# Reshaping a minibinder against the ATP synthase epsilon chain

The binder covers a surface of the ATP synthase epsilon chain made mostly of β-strands, where hydrophobic side chains lie among polar and acidic ones. It is a helical protein of 68 residues, resting on that surface through its first and third helices. All structures and outcomes here are computed, and none has been tested by experiment.

Target sequence: MAMTYHLDVVSAEQQMFSGLVEKIQVTGSEGELGIYPGHAPLLTAIKPGMIRIVKQHGHEEFIYLSGGILEVQPGNVTVLADTAIRGQDLDEARAMEAKRKAEEHISSSHGDVDYAQASAELAKAIAQLRVIELTKKAM

Starting binder: SKYEEWLKKRLAETRPLYAKFMKENGFPEEVVKEFEEVDDPIEGFKLFIEAYKKYPKLLKKKKKKKNQ

Each variant is compared with the working design, the best one so far.

## Tyr3Leu

The binder's Tyr3, in helix 1, lies against target Glu13, Gln14 and Gln15 and hydrogen-bonds to the backbone of Ser11 and Gln14. With leucine there, the variant ranks lower. It cannot be placed reliably on the target, so missing hydrogen bonds are only a plausible explanation.

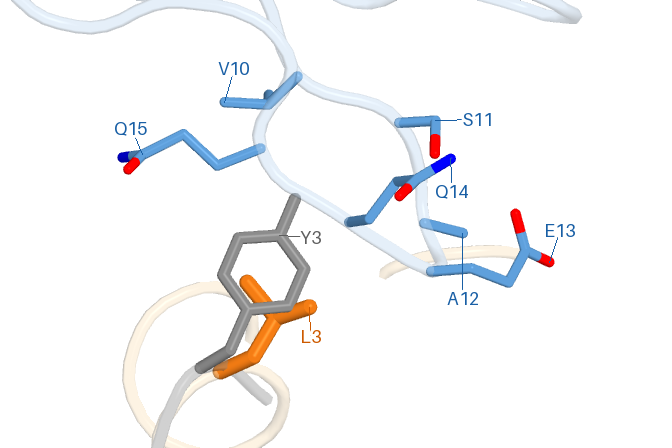
Tyr3Leu overlaid on the earlier pose near target Ser11 and Gln14, with the old side chain gray, the new one orange and target residues blue. Dashes in these pictures mark polar contacts in a single prediction; the text counts only contacts that most of the models share.

## Lys57Pro

Binder Lys57, in helix 4, has no lasting contact with the target. Proline is predicted to be tolerated, and the working design stays as it is. The new residue also stays clear of the target, though contacts elsewhere shift around target Ile69 and Ala12.

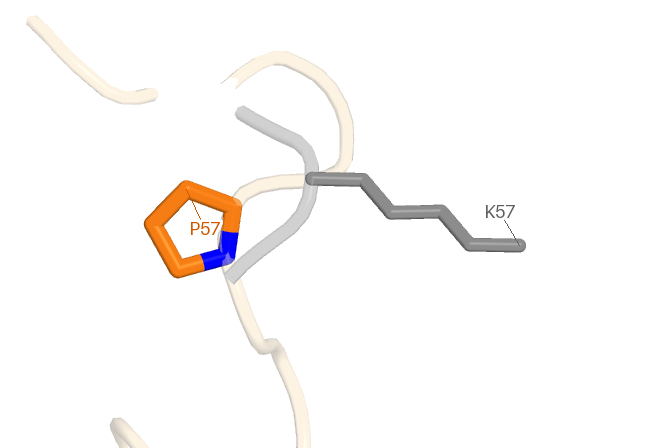
Lys57Pro, with no target residue close enough to draw.

## Thr14Arg

Thr14, in the binder's first helix, only grazes target Glu71 and Gln73. Arginine is predicted to boost binding greatly, and this variant becomes the working design. Arg14 lies against Glu71 and forms a salt bridge with it, while binder Tyr3 picks up target Val10. The long, positive side chain probably exploits a carboxylate that threonine could hardly reach.

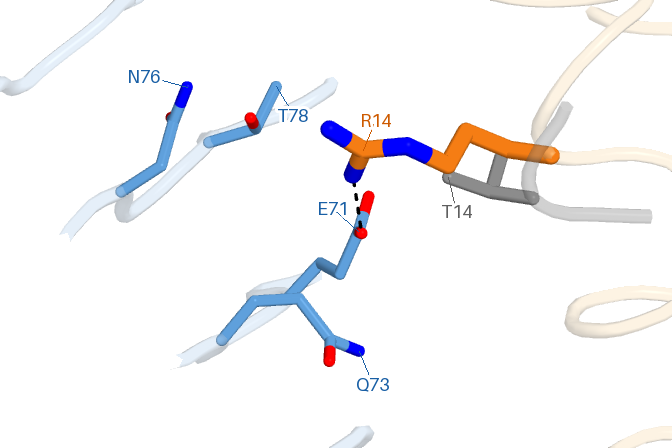
Thr14Arg beside target Glu71 and Gln73.

## Arg14Leu

Leucine now replaces the binder arginine paired with target Glu71. Predicted affinity is far lower, and no trustworthy pose emerges. Leucine cannot form a salt bridge, which suggests that hydrophobic bulk is a poor substitute in this polar patch.

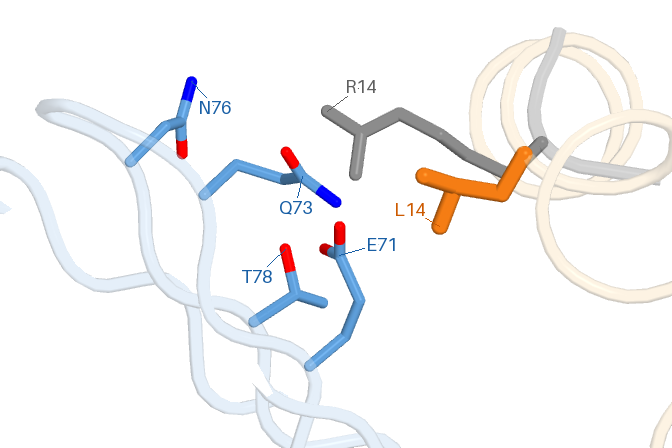
Arg14Leu beside target Glu71 and Gln73.

## Phe45Met and Tyr52Met

Both positions are in binder helix 3: Phe45 touches target Ser11, Ala12 and Leu80, and Tyr52 touches Ala45 and Ile69. The variant ranks higher, so both methionines join Arg14 in the working design.

Each keeps its predecessor's partners, and Met52 adds target Thr44. Binder Leu11, Phe48 and Ile49 gain contacts with target Leu80, Leu43 and Ile69 respectively, while binder Lys46 leaves Ala12. Flexible side chains may let the helix settle better than rigid rings do, but neither replacement can be credited separately.

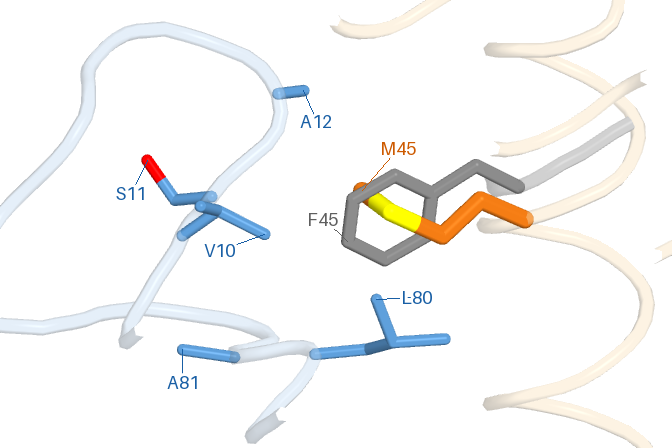
Phe45Met near target Ser11, Ala12 and Leu80.

## Tyr3Leu with Arg14 and the methionines in place

Binder Tyr3 now touches target Val10 and Glu13 through Gln15, and still bonds to the backbone. Leucine is predicted to diminish binding sharply. It keeps Glu13 through Gln15 but loses Val10 and the hydrogen bonds, and binder Leu11 and Met45 part from target Leu80 and Ser11 respectively. The tyrosine seems to steady the interface beyond its own site.

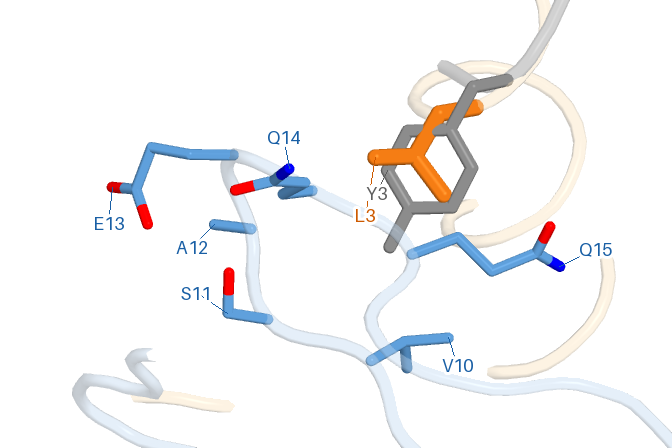
Tyr3Leu near target Val10, Ser11 and Gln14.

## Tyr3Leu and Lys61Arg

This variant changes both the backbone-bonded Tyr3 and Lys61, a helix 4 residue with no steady target partner. It ranks far lower. Leu3 reaches only target Gln14 and Gln15, and Arg61 finds no partner. Since leucine alone fares similarly, losing the tyrosine is the likely cause.

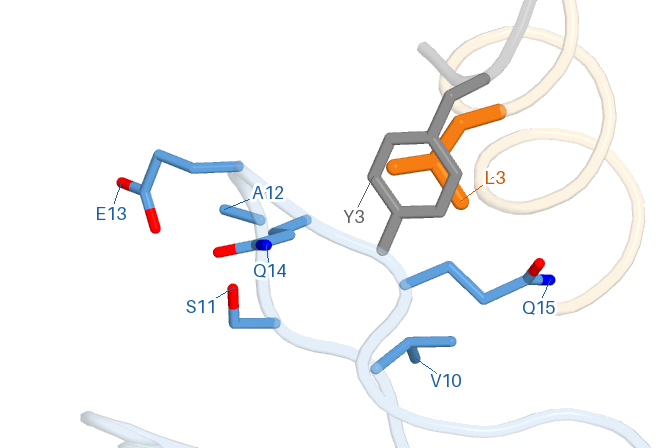
Tyr3Leu near target Gln14 and Gln15.

## Tyr3Leu and Arg10His

Along with Tyr3 and its backbone bonds, this variant replaces binder Arg10, which forms a salt bridge with target Asp8 and a hydrogen bond with Thr78. Predicted affinity is lower. Leu3 makes no backbone bonds, and His10 gives up Asp8, instead touching Thr78 and hydrogen-bonding to target Glu71. That new bond might soften the loss, but the contacts leave it unclear why the drop is smaller than with leucine alone.

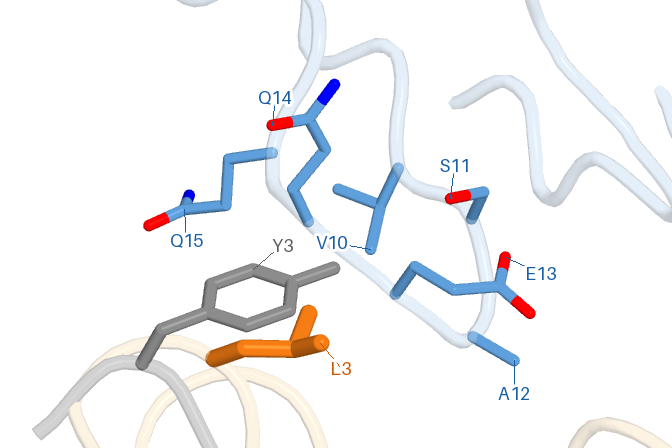
Tyr3Leu near target Glu13 and Gln14.

## Lys57Pro and Lys61Arg

Neither of these helix 4 lysines holds on to the target. Replacing both leaves predicted affinity about the same, and the pair is not kept. The proline and arginine form no stable contacts either.

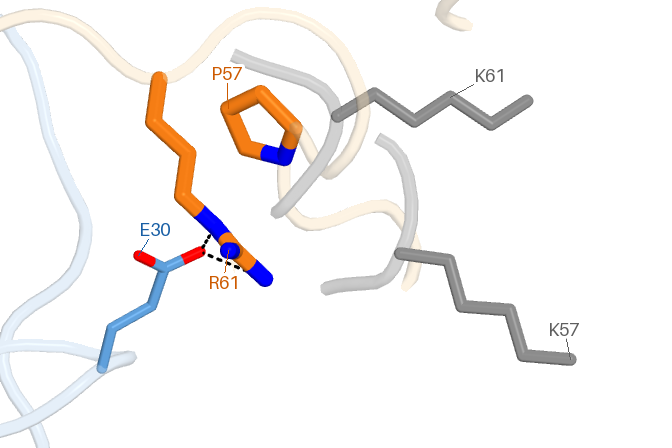
Lys57Pro and Lys61Arg with target Glu30, the old binder overlaid on the new pose.

## Lys61Arg

Here binder Lys61, which lacks a target partner, is replaced on its own. The variant ranks level with the working design and is not adopted. Arginine preserves the charge and is likewise unengaged.

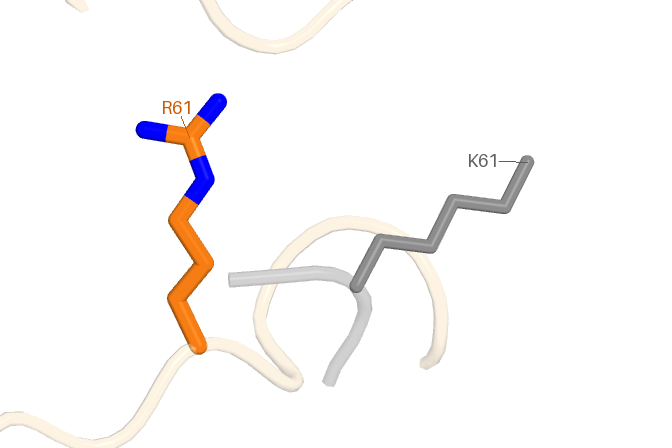
Lys61Arg, with the old binder overlaid on the new pose and no target residue within drawing range.

## Arg10His

This time only binder Arg10, the partner of target Asp8 and Thr78, changes. The replacement is predicted to be damaging. His10 touches Thr78 and keeps a hydrogen bond to it, but the salt bridge is gone. Shorter and mostly uncharged, histidine is probably ill suited to pairing with Asp8.

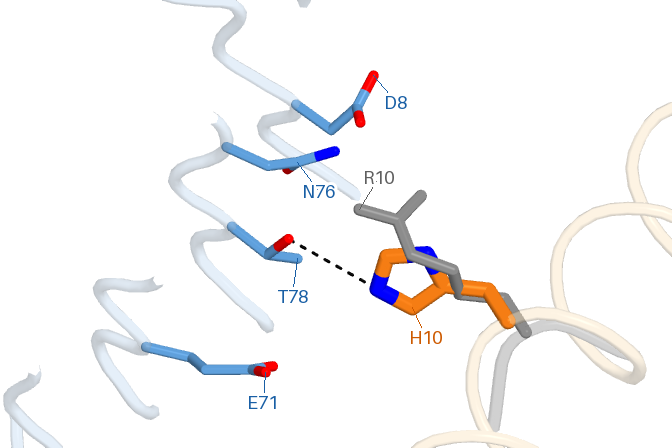
Arg10His near target Asp8 and Thr78.

## Arg10His and Lys20Arg

Binder Arg10 links target Asp8 and Thr78, whereas Lys20, further along helix 1, has no regular contact. Replacing both is predicted to diminish binding. His10 merely rests against Thr78, Arg20 stays free, and binder Tyr3 loses target Glu13. The missing salt bridge is again the likeliest reason.

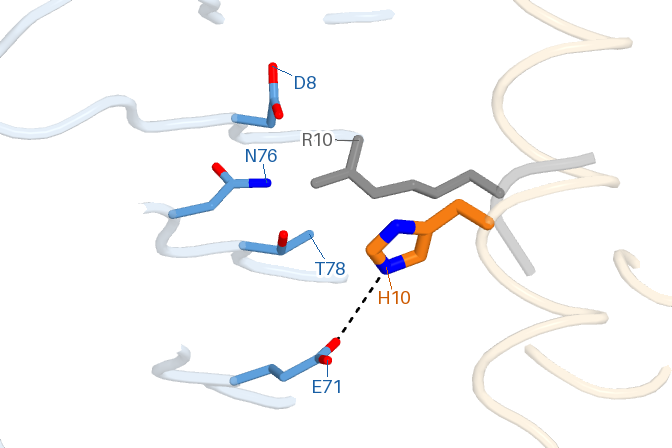
Arg10His beside target Asp8, Glu71 and Thr78.

## Lys57Pro with Arg14 and the methionines in place

Binder Lys57 remains out of steady contact in the current working design. Proline leaves the ranking essentially unchanged and is not carried forward. Although proline often disrupts helices, here it neither engages the target nor alters other contacts.

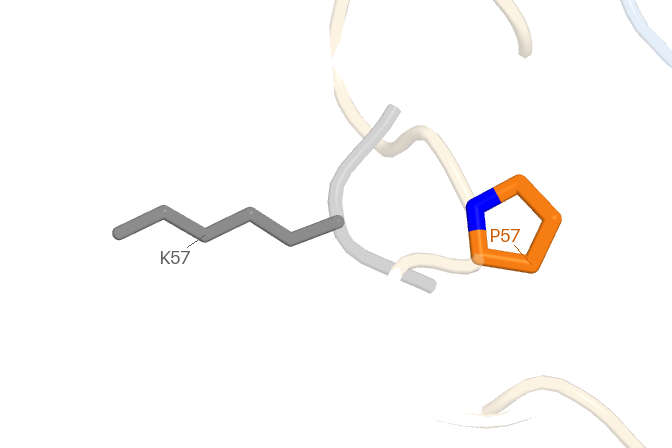
Lys57Pro, with the old binder overlaid on the new pose and no target residue near enough to show.

## Ile49Phe

In helix 3, binder Ile49 fits against target Gly68, Ile69 and Asp82. The phenylalanine variant ranks lower. Its ring reaches Leu80 and Ala81 but leaves Ile69, which binder Phe21 now touches. Binder Phe48 loses target Leu43, and Met52 loses Thr44, suggesting that the larger side chain displaces its neighbours.

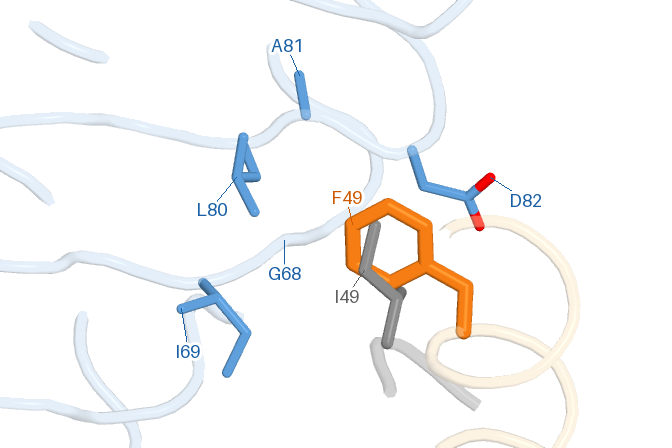
Ile49Phe among target Gly68, Ile69, Leu80 and Asp82.

## Tyr3Ser and Arg14Lys

Binder Tyr3 bonds to the target backbone, and Arg14 pairs with target Glu71. With serine and lysine in their places, predicted affinity is much lower, and the model offers no dependable pose. Serine has a hydroxyl without tyrosine's reach, and lysine has the charge without arginine's broad guanidinium group. Either or both could be responsible.

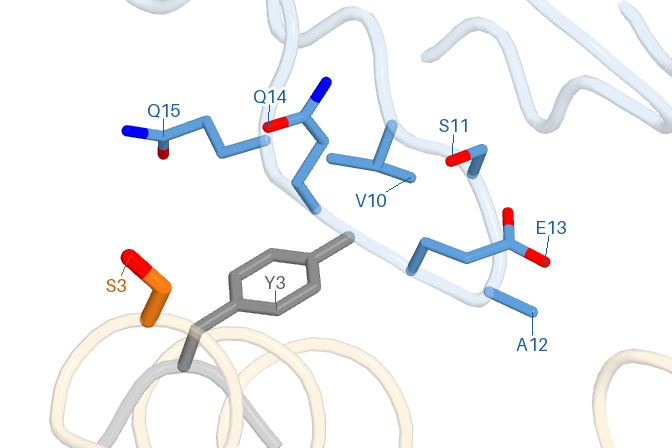
Tyr3Ser near target Ser11 and Gln14.

## Met45Trp

Binder Met45 nestles against target Ser11, Ala12 and Leu80. Tryptophan is predicted to be severely damaging. It keeps those partners and adds Ala81 and Asp82, but helix 1 loses contacts: Trp6 with target Asp8, Leu17 with Leu43, and Tyr18 with Glu71. The bulky indole probably props the binder away from its other footholds.

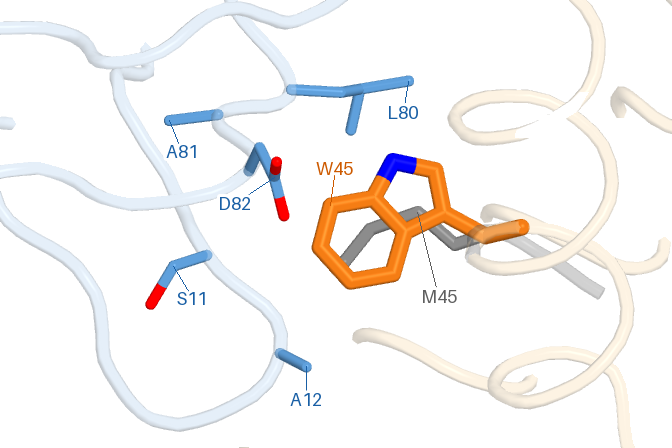
Met45Trp near target Ala12, Leu80, Ala81 and Asp82.

## Tyr3Leu and Lys57Pro

The binder's backbone-bonded Tyr3 is replaced together with the unengaged Lys57. The combination ranks well below the working design. Leu3 retains only target Gln14 and Gln15, and Pro57 makes no steady contact. Proline alone is neutral in the predictions, which points to the leucine.

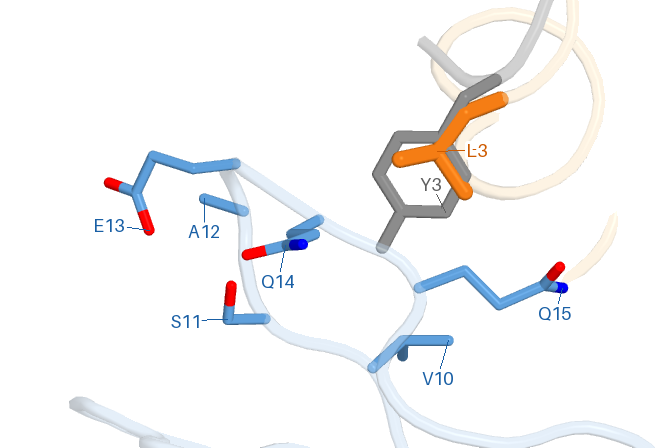
Tyr3Leu alongside target Ser11, Gln14 and Gln15.

## Tyr3Leu and Lys64Arg

Binder Lys64, in helix 4, has no persistent target contact, while Tyr3 spans target Val10 and Glu13 through Gln15. Changing both is predicted to diminish binding greatly. Arg64 gains nothing, and Leu3 loses Val10, Glu13 and the backbone bonds. The result resembles that of leucine alone and probably has the same cause.

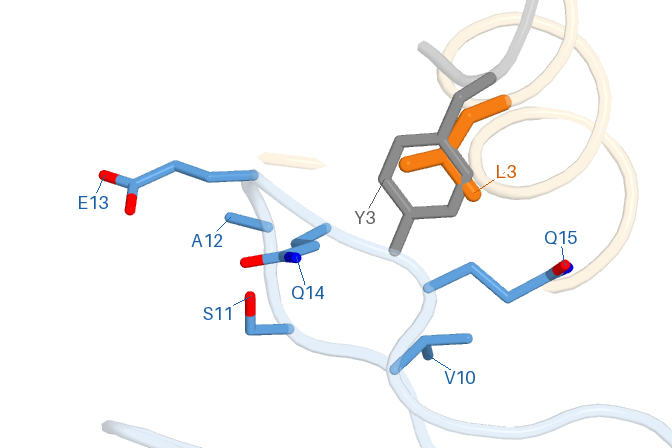
Tyr3Leu beside target Val10, Glu13 and Gln14.

## The final design

The best design carries Thr14Arg, Phe45Met and Tyr52Met. It ranks far higher than the starting binder, and its interface is predicted with confidence.

Final binder: SKYEEWLKKRLAERRPLYAKFMKENGFPEEVVKEFEEVDDPIEGMKLFIEAMKKYPKLLKKKKKKKNQ

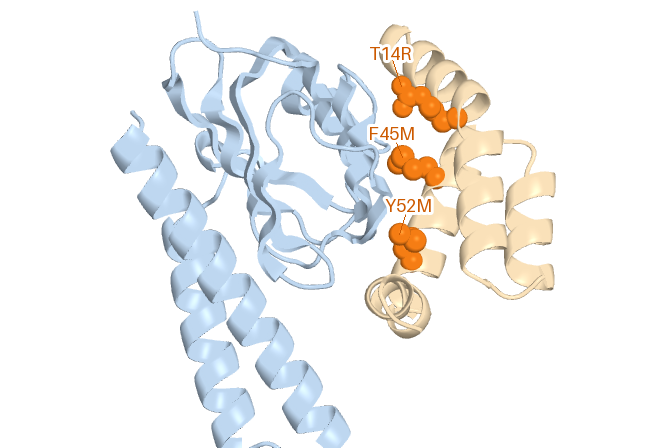
The final complex, with the target pale blue, the binder pale orange and the side chains that differ from the start as orange spheres.

## What this target wants from a binder

Along helix 1, the predictions favor long side chains with specific polar partners. Binder position 3 calls for tyrosine, whose ring covers target Val10 and Glu13 through Gln15 while the residue bonds to the backbone. Positions 10 and 14 call for arginine, paired with target Asp8 and Glu71. Leucine at 3 or 14 and histidine at 10 all lower predicted affinity.

Along helix 3, the predictions favor hydrophobic side chains of moderate size against target Ala12, Ile69 and Leu80: methionines at 45 and 52, supported as a pair, and isoleucine at 49. Tryptophan at 45 and phenylalanine at 49 are best avoided, since each appears to gain local contacts at the expense of others.

Binder Trp6, Leu7, Leu11, Leu17, Tyr18, Phe21 and Phe48 supply further packing, and Lys53 forms a salt bridge with target Asp82, though none of these is varied. The replacements tried in helix 4 offer no predicted gain.